# Designing a minibinder for a DUF3016 protein

The target is a DUF3016 domain-containing protein from Burkholderiaceae.

Target sequence: MSRFSAYAVAMLATLGSALAAEPQPGALTITFIHPETYQDASKSYGYGSDPQVLDAIRQHLQKLAARELPAGYSLSIEILDIDLAGYVDWRYQGNVRVIRDATWPRMTLRYALRHGDETIASKQERINNMNFNWGVNLYGYSDPLRYEKAMLDDWFERAITRHLHS

Starting binder: MLEKLKKLMDALDALAKSKDKKKLAEKMEKKYSKLYEKAFEEEDLENYESLMKNGNYKLASEVAYDSARRLSRREMIKEALAQ

Modelled complex:
């Protein structure tokens, strides 16, 4: 069963606390490491990374951290590789992304979560979502990064948020 | 190696449309064994082998196609960056 219902409720509370003091957000640093080498971070056929793709991933992670990361915490994320769901078909158009069940999204990242000077978690891992093409996706069909955003939501909850309530 | 990968990908597309998917998939394993070995990452190989064992030859060929495509793209990126 998907967890998207629980996250939708949690996401609605990000700016709505007009009567209570909001916690200060933690610090987030995102670095793209050699993005010209990424497996597939382009909107068209070709090499290199599309700035719009990188910006969308940065903005999504910023939104997650702003919502979930309390003051006193810092999170550094180094993106080492991006392989977008699907692929641009080199044989036909060069700007149409084809989605098949076997073309799930993948990303390699290295992160460190700190509270003050203490490192709470630090790991390099490859993340994916092999089931990306099943069920309902919260981001709608018109969002070009809907699959990557869903994958990052699940990763952030598993790798970061679980440490914040202990 | 790029020409061999293109031939493999074309053959996998043809397999997906074939009436005799099992026989063709087994023939391709023999013909392209070295290229499969280079193309499959560990996770993809495990998935491919499970799909073949369970008779899902269409999806197994899609996993193989995507692995070959990913290898081809990595090789082209390496060539472009070497300039």
């Amino acid at each position: 069963m998907s967890r998207f219902s629980a996250y939708a409720v949690a996401m609605l509370a990000t700016l709505g606390s007009a009567l209570a003091a909001e916690p200060q957000p933690g610090a987030l640093t995102i670095t793209f490491i050699h993005p010209e080498t990424y497996q597939d971070a382009s909107k068209s056929y070709g090499y290199g990374s599309d700035p719009q793709v990188l910006d969308a991933i940065r903005q999504h992670l910023q939104k997650l951290a702003a919502r979930e990361l309390p003051a006193g915490y810092s999170l550094s994320i180094e993106i080492l590789d991006i392989d977008l769901a699907g692929y641009v078909d080199w044989r036909y158009q060069g700007n149409v992304r084809v989605i098949r069940d076997a073309t799930w999204p993948r990303m390699t990242l290295r992160y460190a979560l700190r509270h003050g000077d203490e490192t709470i978690a630090s790991k390099q891992e490859r993340i994916n979502n092999m089931n990306f093409n099943w069920g309902v996706n919260l981001y709608g069909y018109s969002d070009p990064l809907r699959y990557e955003k869903a994958m990052l939501d699940d990763w952030f909850e598993r790798a970061i948020t679980r440490h914040l309530h202990s | 190696m790029l020409e061999k990968l293109k031939k493999l990908m074309d053959a996998l597309d043809a397999l997906a449309k074939s009436k005799d998917k099992k026989k063709l998939a087994e023939k391709m394993e023999k013909k392209y064994s070295k290229l499969y070995e280079k193309a499959f990452e560990e996770e993809d190989l495990e998935n491919y082998e499970s799909l073949m064992k369970n008779g899902n030859y269409k999806l197994a060929s899609e996993v193989a196609y995507d692995s070959a495509r990913r290898l081809s793209r990595r090789e082209m990126i390496k060539e472009a960056l070497a300039q």

All structures and outcomes here are computed rather than measured, so real binding may differ.

## Step 1: Glu62→Leu and Arg74→Lys

In binder helix 4, Glu62 grazes target Ala102, and Arg74 grazes target Gln39. Do Glu62→Leu and Arg74→Lys reduce affinity?

Result: Yes, they reduce predicted affinity, so the starting design remains the running best. Both new side chains make only faint contact, and binder Glu41 loses its salt bridge to target Arg106. Neither replacement can be blamed alone.

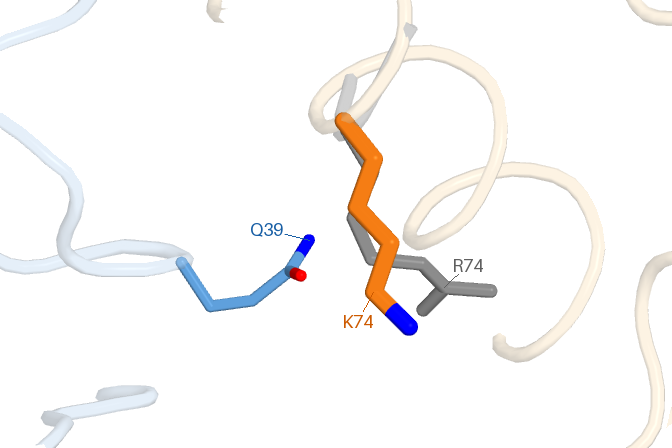
Arg74→Lys beside target Gln39, with the old side chain gray, the new one orange and the target blue. In every panel, a dashed line is a polar contact in that particular model; a bond that most other predictions lack is treated as absent in the text.

## Step 2: Glu41→Asp and Met76→Leu

Binder loop residue Glu41 forms salt bridges with target Arg106 and Arg126, while Met76 in helix 4 rests against target Tyr47. Do Glu41→Asp and Met76→Leu make a better, worse or equivalent binder?

Result: Equivalent in the prediction, and neither is kept. Asp41 bridges only to Arg126, and Leu76 merely brushes target Tyr45. The lost contacts may be dispensable, or offset by gains elsewhere.

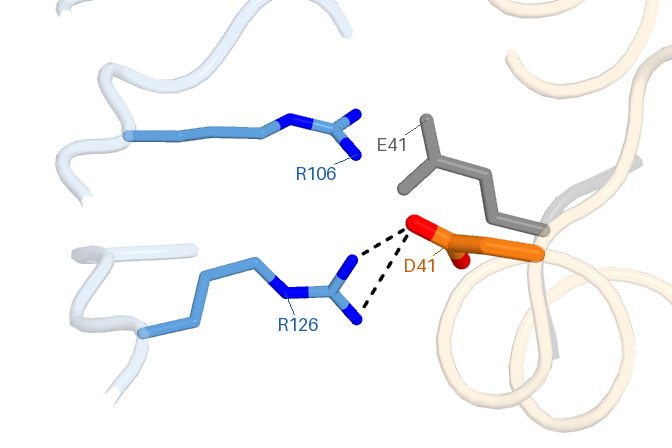
Glu41→Asp with target Arg106 and Arg126.

## Step 3: Arg73→Lys and Arg74→Lys

In binder helix 4, Arg73 hydrogen-bonds to the backbone of target Gln39 and Gly46, while Arg74 skims Gln39. Does making both lysine favor or disfavor binding?

Result: It disfavors predicted binding, and both arginines stay. Lys73 retains the backbone bonds and adds a salt bridge to target Asp40, while Lys74 lies against Gln39. Farther along, binder Met76 and Leu81 lose contacts, but the local changes do not explain the decline.

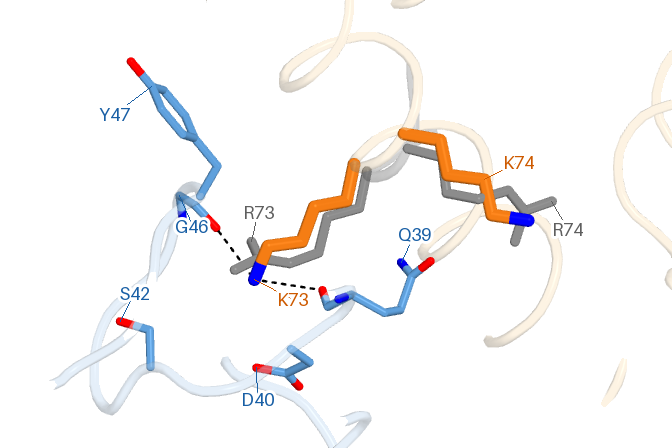
Arg73→Lys and Arg74→Lys near target Gln39, Asp40, Gly46 and Tyr47.

## Step 4: Leu59→Lys and Tyr65→Phe

Both binder positions sit in helix 4, where Leu59 lightly contacts target Asp101 and Tyr65 grazes target Tyr87 and Arg91. Would this variant bind less well than the running best?

Result: No, it is predicted to bind about as well, and is set aside. Lys59 forms a salt bridge with Asp101, and Phe65 settles against target Tyr87 and Arg100. Contacts lost by binder Met76 and Leu81 may cancel these gains.

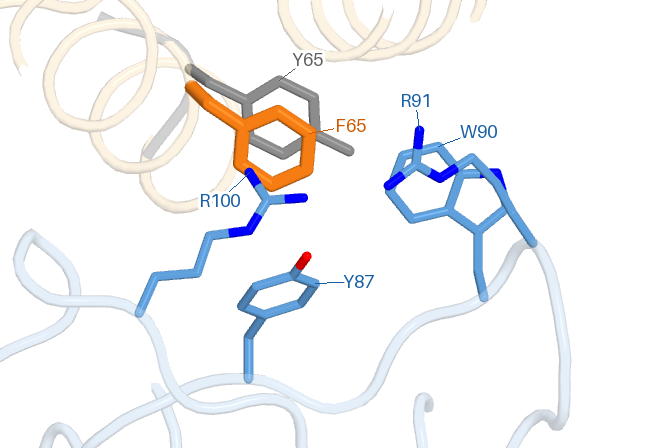
Tyr65→Phe among target Tyr87, Trp90, Arg91 and Arg100.

## Step 5: Leu59→Trp and Ile77→Phe

Along binder helix 4, Leu59 brushes target Asp101 and Ile77 leans on target Tyr47. With both made aromatic, where does the variant stand against the running best?

Result: Behind it in predicted binding, so both replacements are dropped. Trp59 presses against Asp101, and Phe77 reaches target Glu36, Thr37 and Tyr47. Binder Glu43, Met76 and Leu81 lose contacts, suggesting that the added bulk disturbs the fit elsewhere.

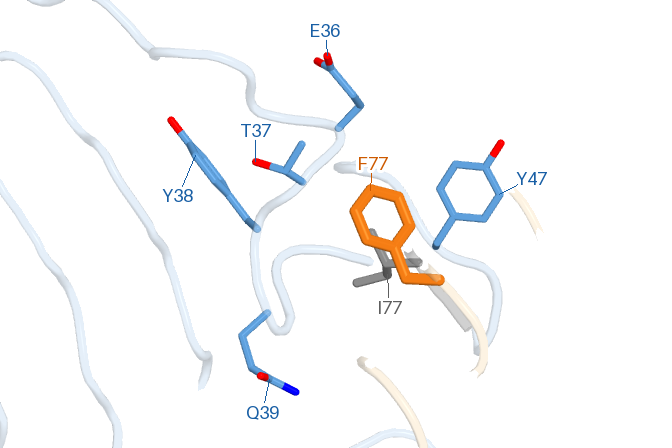
Ile77→Phe near target Glu36, Thr37 and Tyr47.

## Step 6: Glu41→Asp

Glu41, in the binder loop, pairs with target Arg106 and Arg126. Does Glu41→Asp alone reduce affinity?

Result: No, predicted affinity is about unchanged, and Glu41 stays. The shorter aspartate again bridges only to Arg126, suggesting that this position need not reach Arg106.

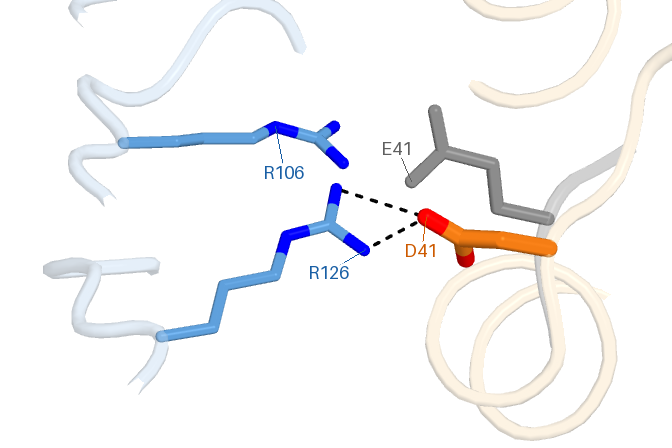
Glu41→Asp beside target Arg106 and Arg126.

## Step 7: Asp10→Ala and Arg70→Asn

Asp10 in binder helix 1 has no stable target contact. Arg70 in helix 4 forms a salt bridge with target Asp83 and a backbone hydrogen bond with target Gln39, though it lies near the target's positive Arg106 and Arg126. Is the double replacement better, worse or equivalent?

Result: A far worse binder in the prediction, and it is discarded. The variant cannot be placed reliably on the target, so its contacts are unknown. Losing the Asp83 bridge is a plausible cause, but the two replacements are not separated.

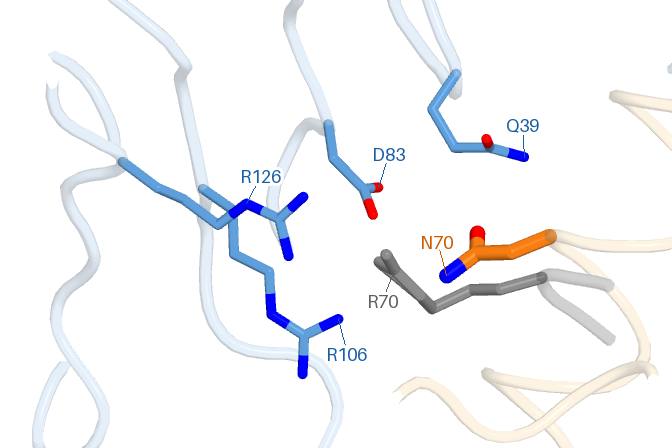
Arg70→Asn with target Gln39, Asp83, Arg106 and Arg126.

## Step 8: Arg69→Ile

Arg69 in binder helix 4 lies against target Tyr87. Does Arg69→Ile favor or disfavor binding?

Result: It favors predicted binding and gives a new running best. Ile69 contacts target Tyr87 and Asp89, while binder Tyr65 now meets Tyr87 and hydrogen-bonds to Asp89. A compact hydrophobic side chain probably suits this aromatic surface better than a long, charged one.

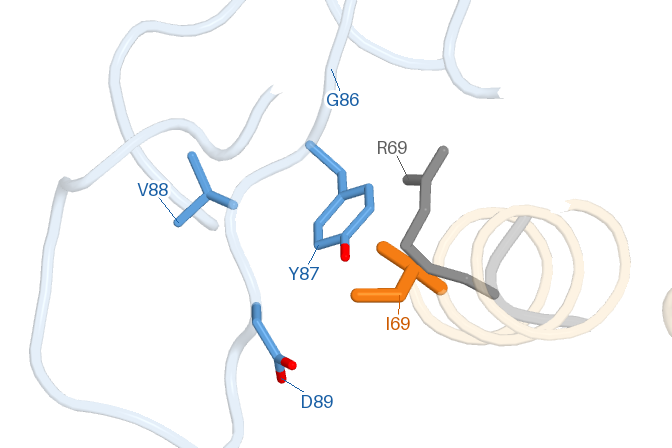
Arg69→Ile near target Tyr87 and Asp89.

## Step 9: Asp44→Glu

Asp44 in binder helix 3 forms a salt bridge with target Arg106. Would the Asp44→Glu variant bind less well than the running best?

Result: No, it is expected to bind about as well, and Asp44 stays. Glu44 keeps the bridge and also touches target Trp104. Negative charge may matter more than length here.

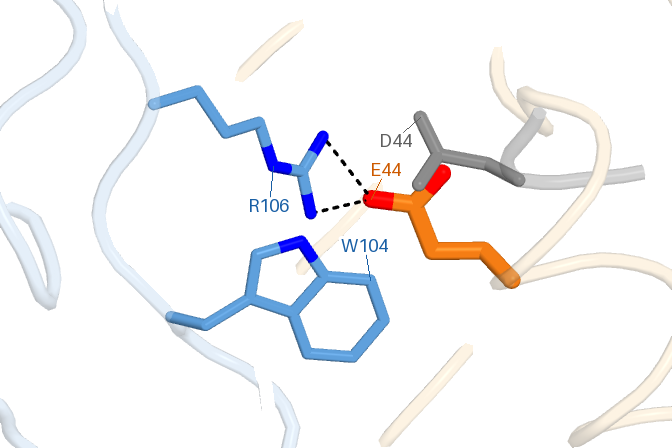
Asp44→Glu with target Trp104 and Arg106.

## Step 10: Asp66→Ser

In the running best, Asp66 of binder helix 4 touches target Thr103 and forms a salt bridge with target Arg106. Where does the Asp66→Ser variant stand?

Result: Ahead in predicted binding, so Ser66 joins Ile69 in the running best. Serine gives up the bridge and nestles against target Tyr87. Burying a charge means stripping away its water, so a small neutral residue may fit here at lower cost.

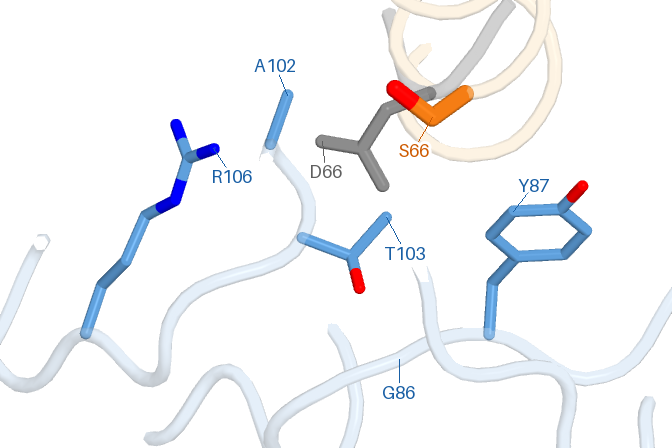
Asp66→Ser among target Tyr87, Thr103 and Arg106.

## Step 11: Arg70→Lys

Arg70 in binder helix 4 still contacts target Gln39 and pairs with target Asp83. Does Arg70→Lys reduce affinity?

Result: No, it leaves predicted affinity about as it is, and Arg70 stays. Lysine reproduces arginine's contacts. Together with step 7, this suggests that a long, positive side chain is what counts.

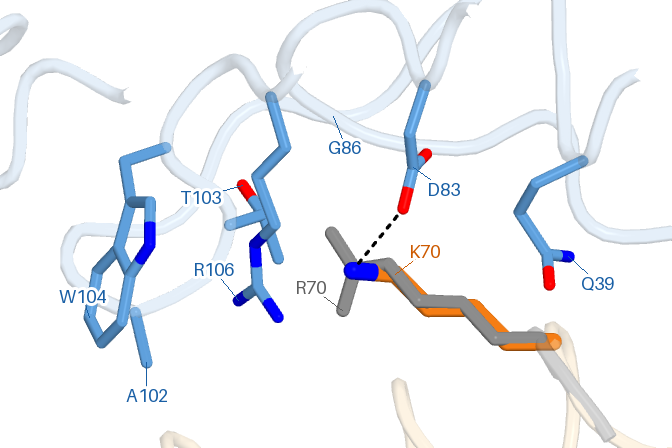
Arg70→Lys near target Gln39, Asp83 and Arg106.

## Step 12: Arg74→His

Arg74 in binder helix 4 now hydrogen-bonds to target Gln39. Does Arg74→His make a better, worse or equivalent binder?

Result: A much worse binder by prediction, so Arg74 stays. His74 makes no lasting target contact. Arginine's reach and hydrogen-bonding tip may matter, consistent with the declines in both paired steps containing Lys74. Still, the contacts hardly explain so large a drop.

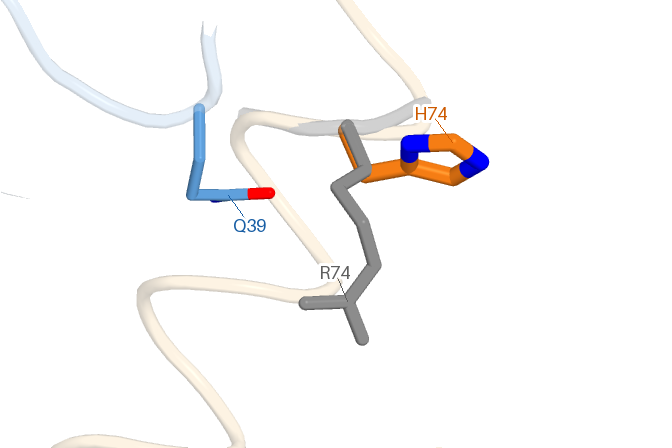
Arg74→His beside target Gln39.

## Step 13: Ser72→Ala

Ser72 in binder helix 4 hydrogen-bonds to target Tyr45 and Trp90. Does Ser72→Ala favor or disfavor binding?

Result: It is predicted to do neither, and is not kept. Ala72 loses those bonds but rests against Trp90. Nonpolar contact and alanine's preference for helices may compensate.

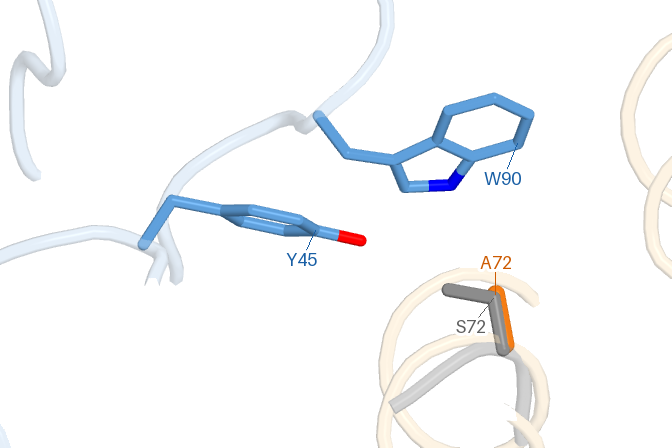
Ser72→Ala with target Tyr45 and Trp90.

## Step 14: Met9→Gln and Tyr65→Phe

Met9 in binder helix 1 touches target Trp90 and Arg91. Binder Tyr65 lies against target Tyr87 and hydrogen-bonds to target Asp89 and Arg91. Would this variant bind less well than the running best?

Result: No, it is predicted to bind better, and both replacements are carried forward. Gln9 hydrogen-bonds to Tyr87 and Asp89, while Phe65 fits against target Tyr87, Trp90 and Arg100. Binder Leu2 and Leu5 also reach Trp90. Glutamine may take over the polar role of the lost hydroxyl, though neither replacement earns the credit alone.

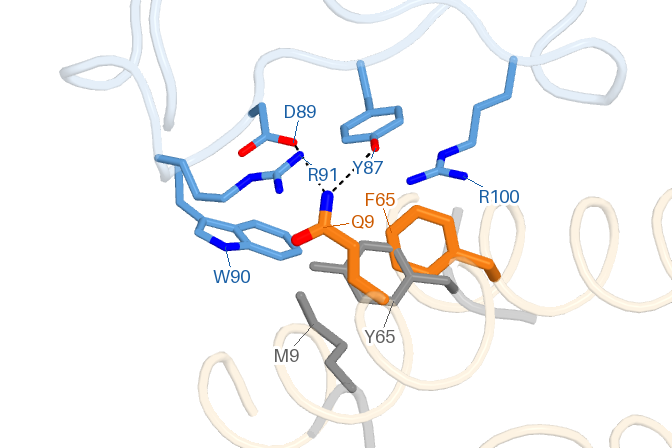
Met9→Gln and Tyr65→Phe among target Tyr87, Asp89, Trp90, Arg91 and Arg100.

## Step 15: Phe65→Ile

Phe65 in binder helix 4 sits against target Tyr87, Trp90 and Arg100. Where does Phe65→Ile stand relative to the running best?

Result: Behind it in predicted binding, so Phe65 stays. Ile65 only skims Tyr87. A smaller, branched side chain apparently cannot span the surface that an aromatic ring covers.

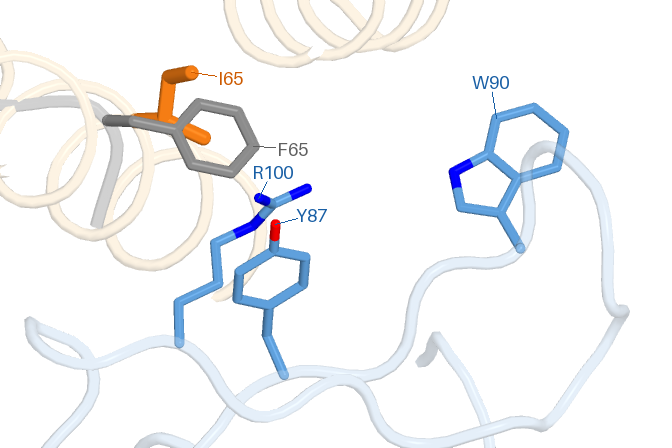
Phe65→Ile with target Tyr87, Trp90 and Arg100.

## What the target wants from a binder

The overall best design comes from step 14 and carries Met9→Gln, Tyr65→Phe, Asp66→Ser and Arg69→Ile. It is predicted to bind far better than the start, with a confidently modelled interface.

Final binder: MLEKLKKLQDALDALAKSKDKKKLAEKMEKKYSKLYEKAFEEEDLENYESLMKNGNYKLASEVAFSSAIRLSRREMIKEALAQ

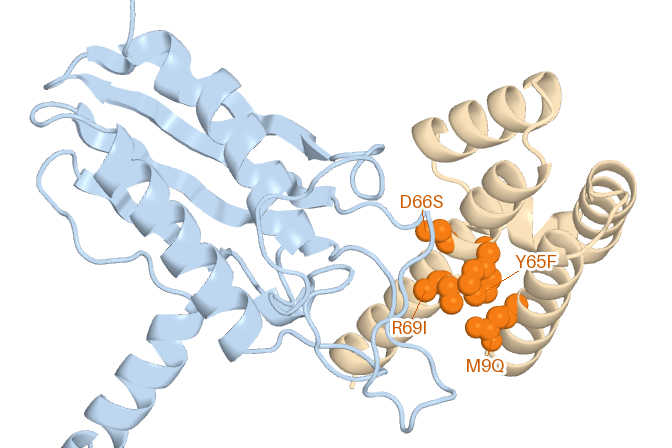
The final complex, with the target pale blue, the binder pale orange and the changed side chains as orange spheres.

Around target Tyr87 and Trp90, the predictions favor uncharged binder side chains: an aromatic ring at 65, a small residue at 66 and a compact hydrophobic one at 69. Alongside Phe65, they favor Gln9, which hydrogen-bonds to target Tyr87 and Asp89.

Around target Gln39, Asp40 and Asp83, they favor long, positive side chains: arginine or lysine at binder position 70, arginine at 74 and, less certainly, arginine at 73. Binder acids at 13, 41 and 44 pair with target Arg100, Arg126 and Arg106, respectively, and either acid serves at 41 or 44.

The predictions argue against histidine at binder position 74 and isoleucine at 65. On the evidence of paired replacements only, they also discourage asparagine at 70, lysine at 74 and bulky aromatics at 59 and 77.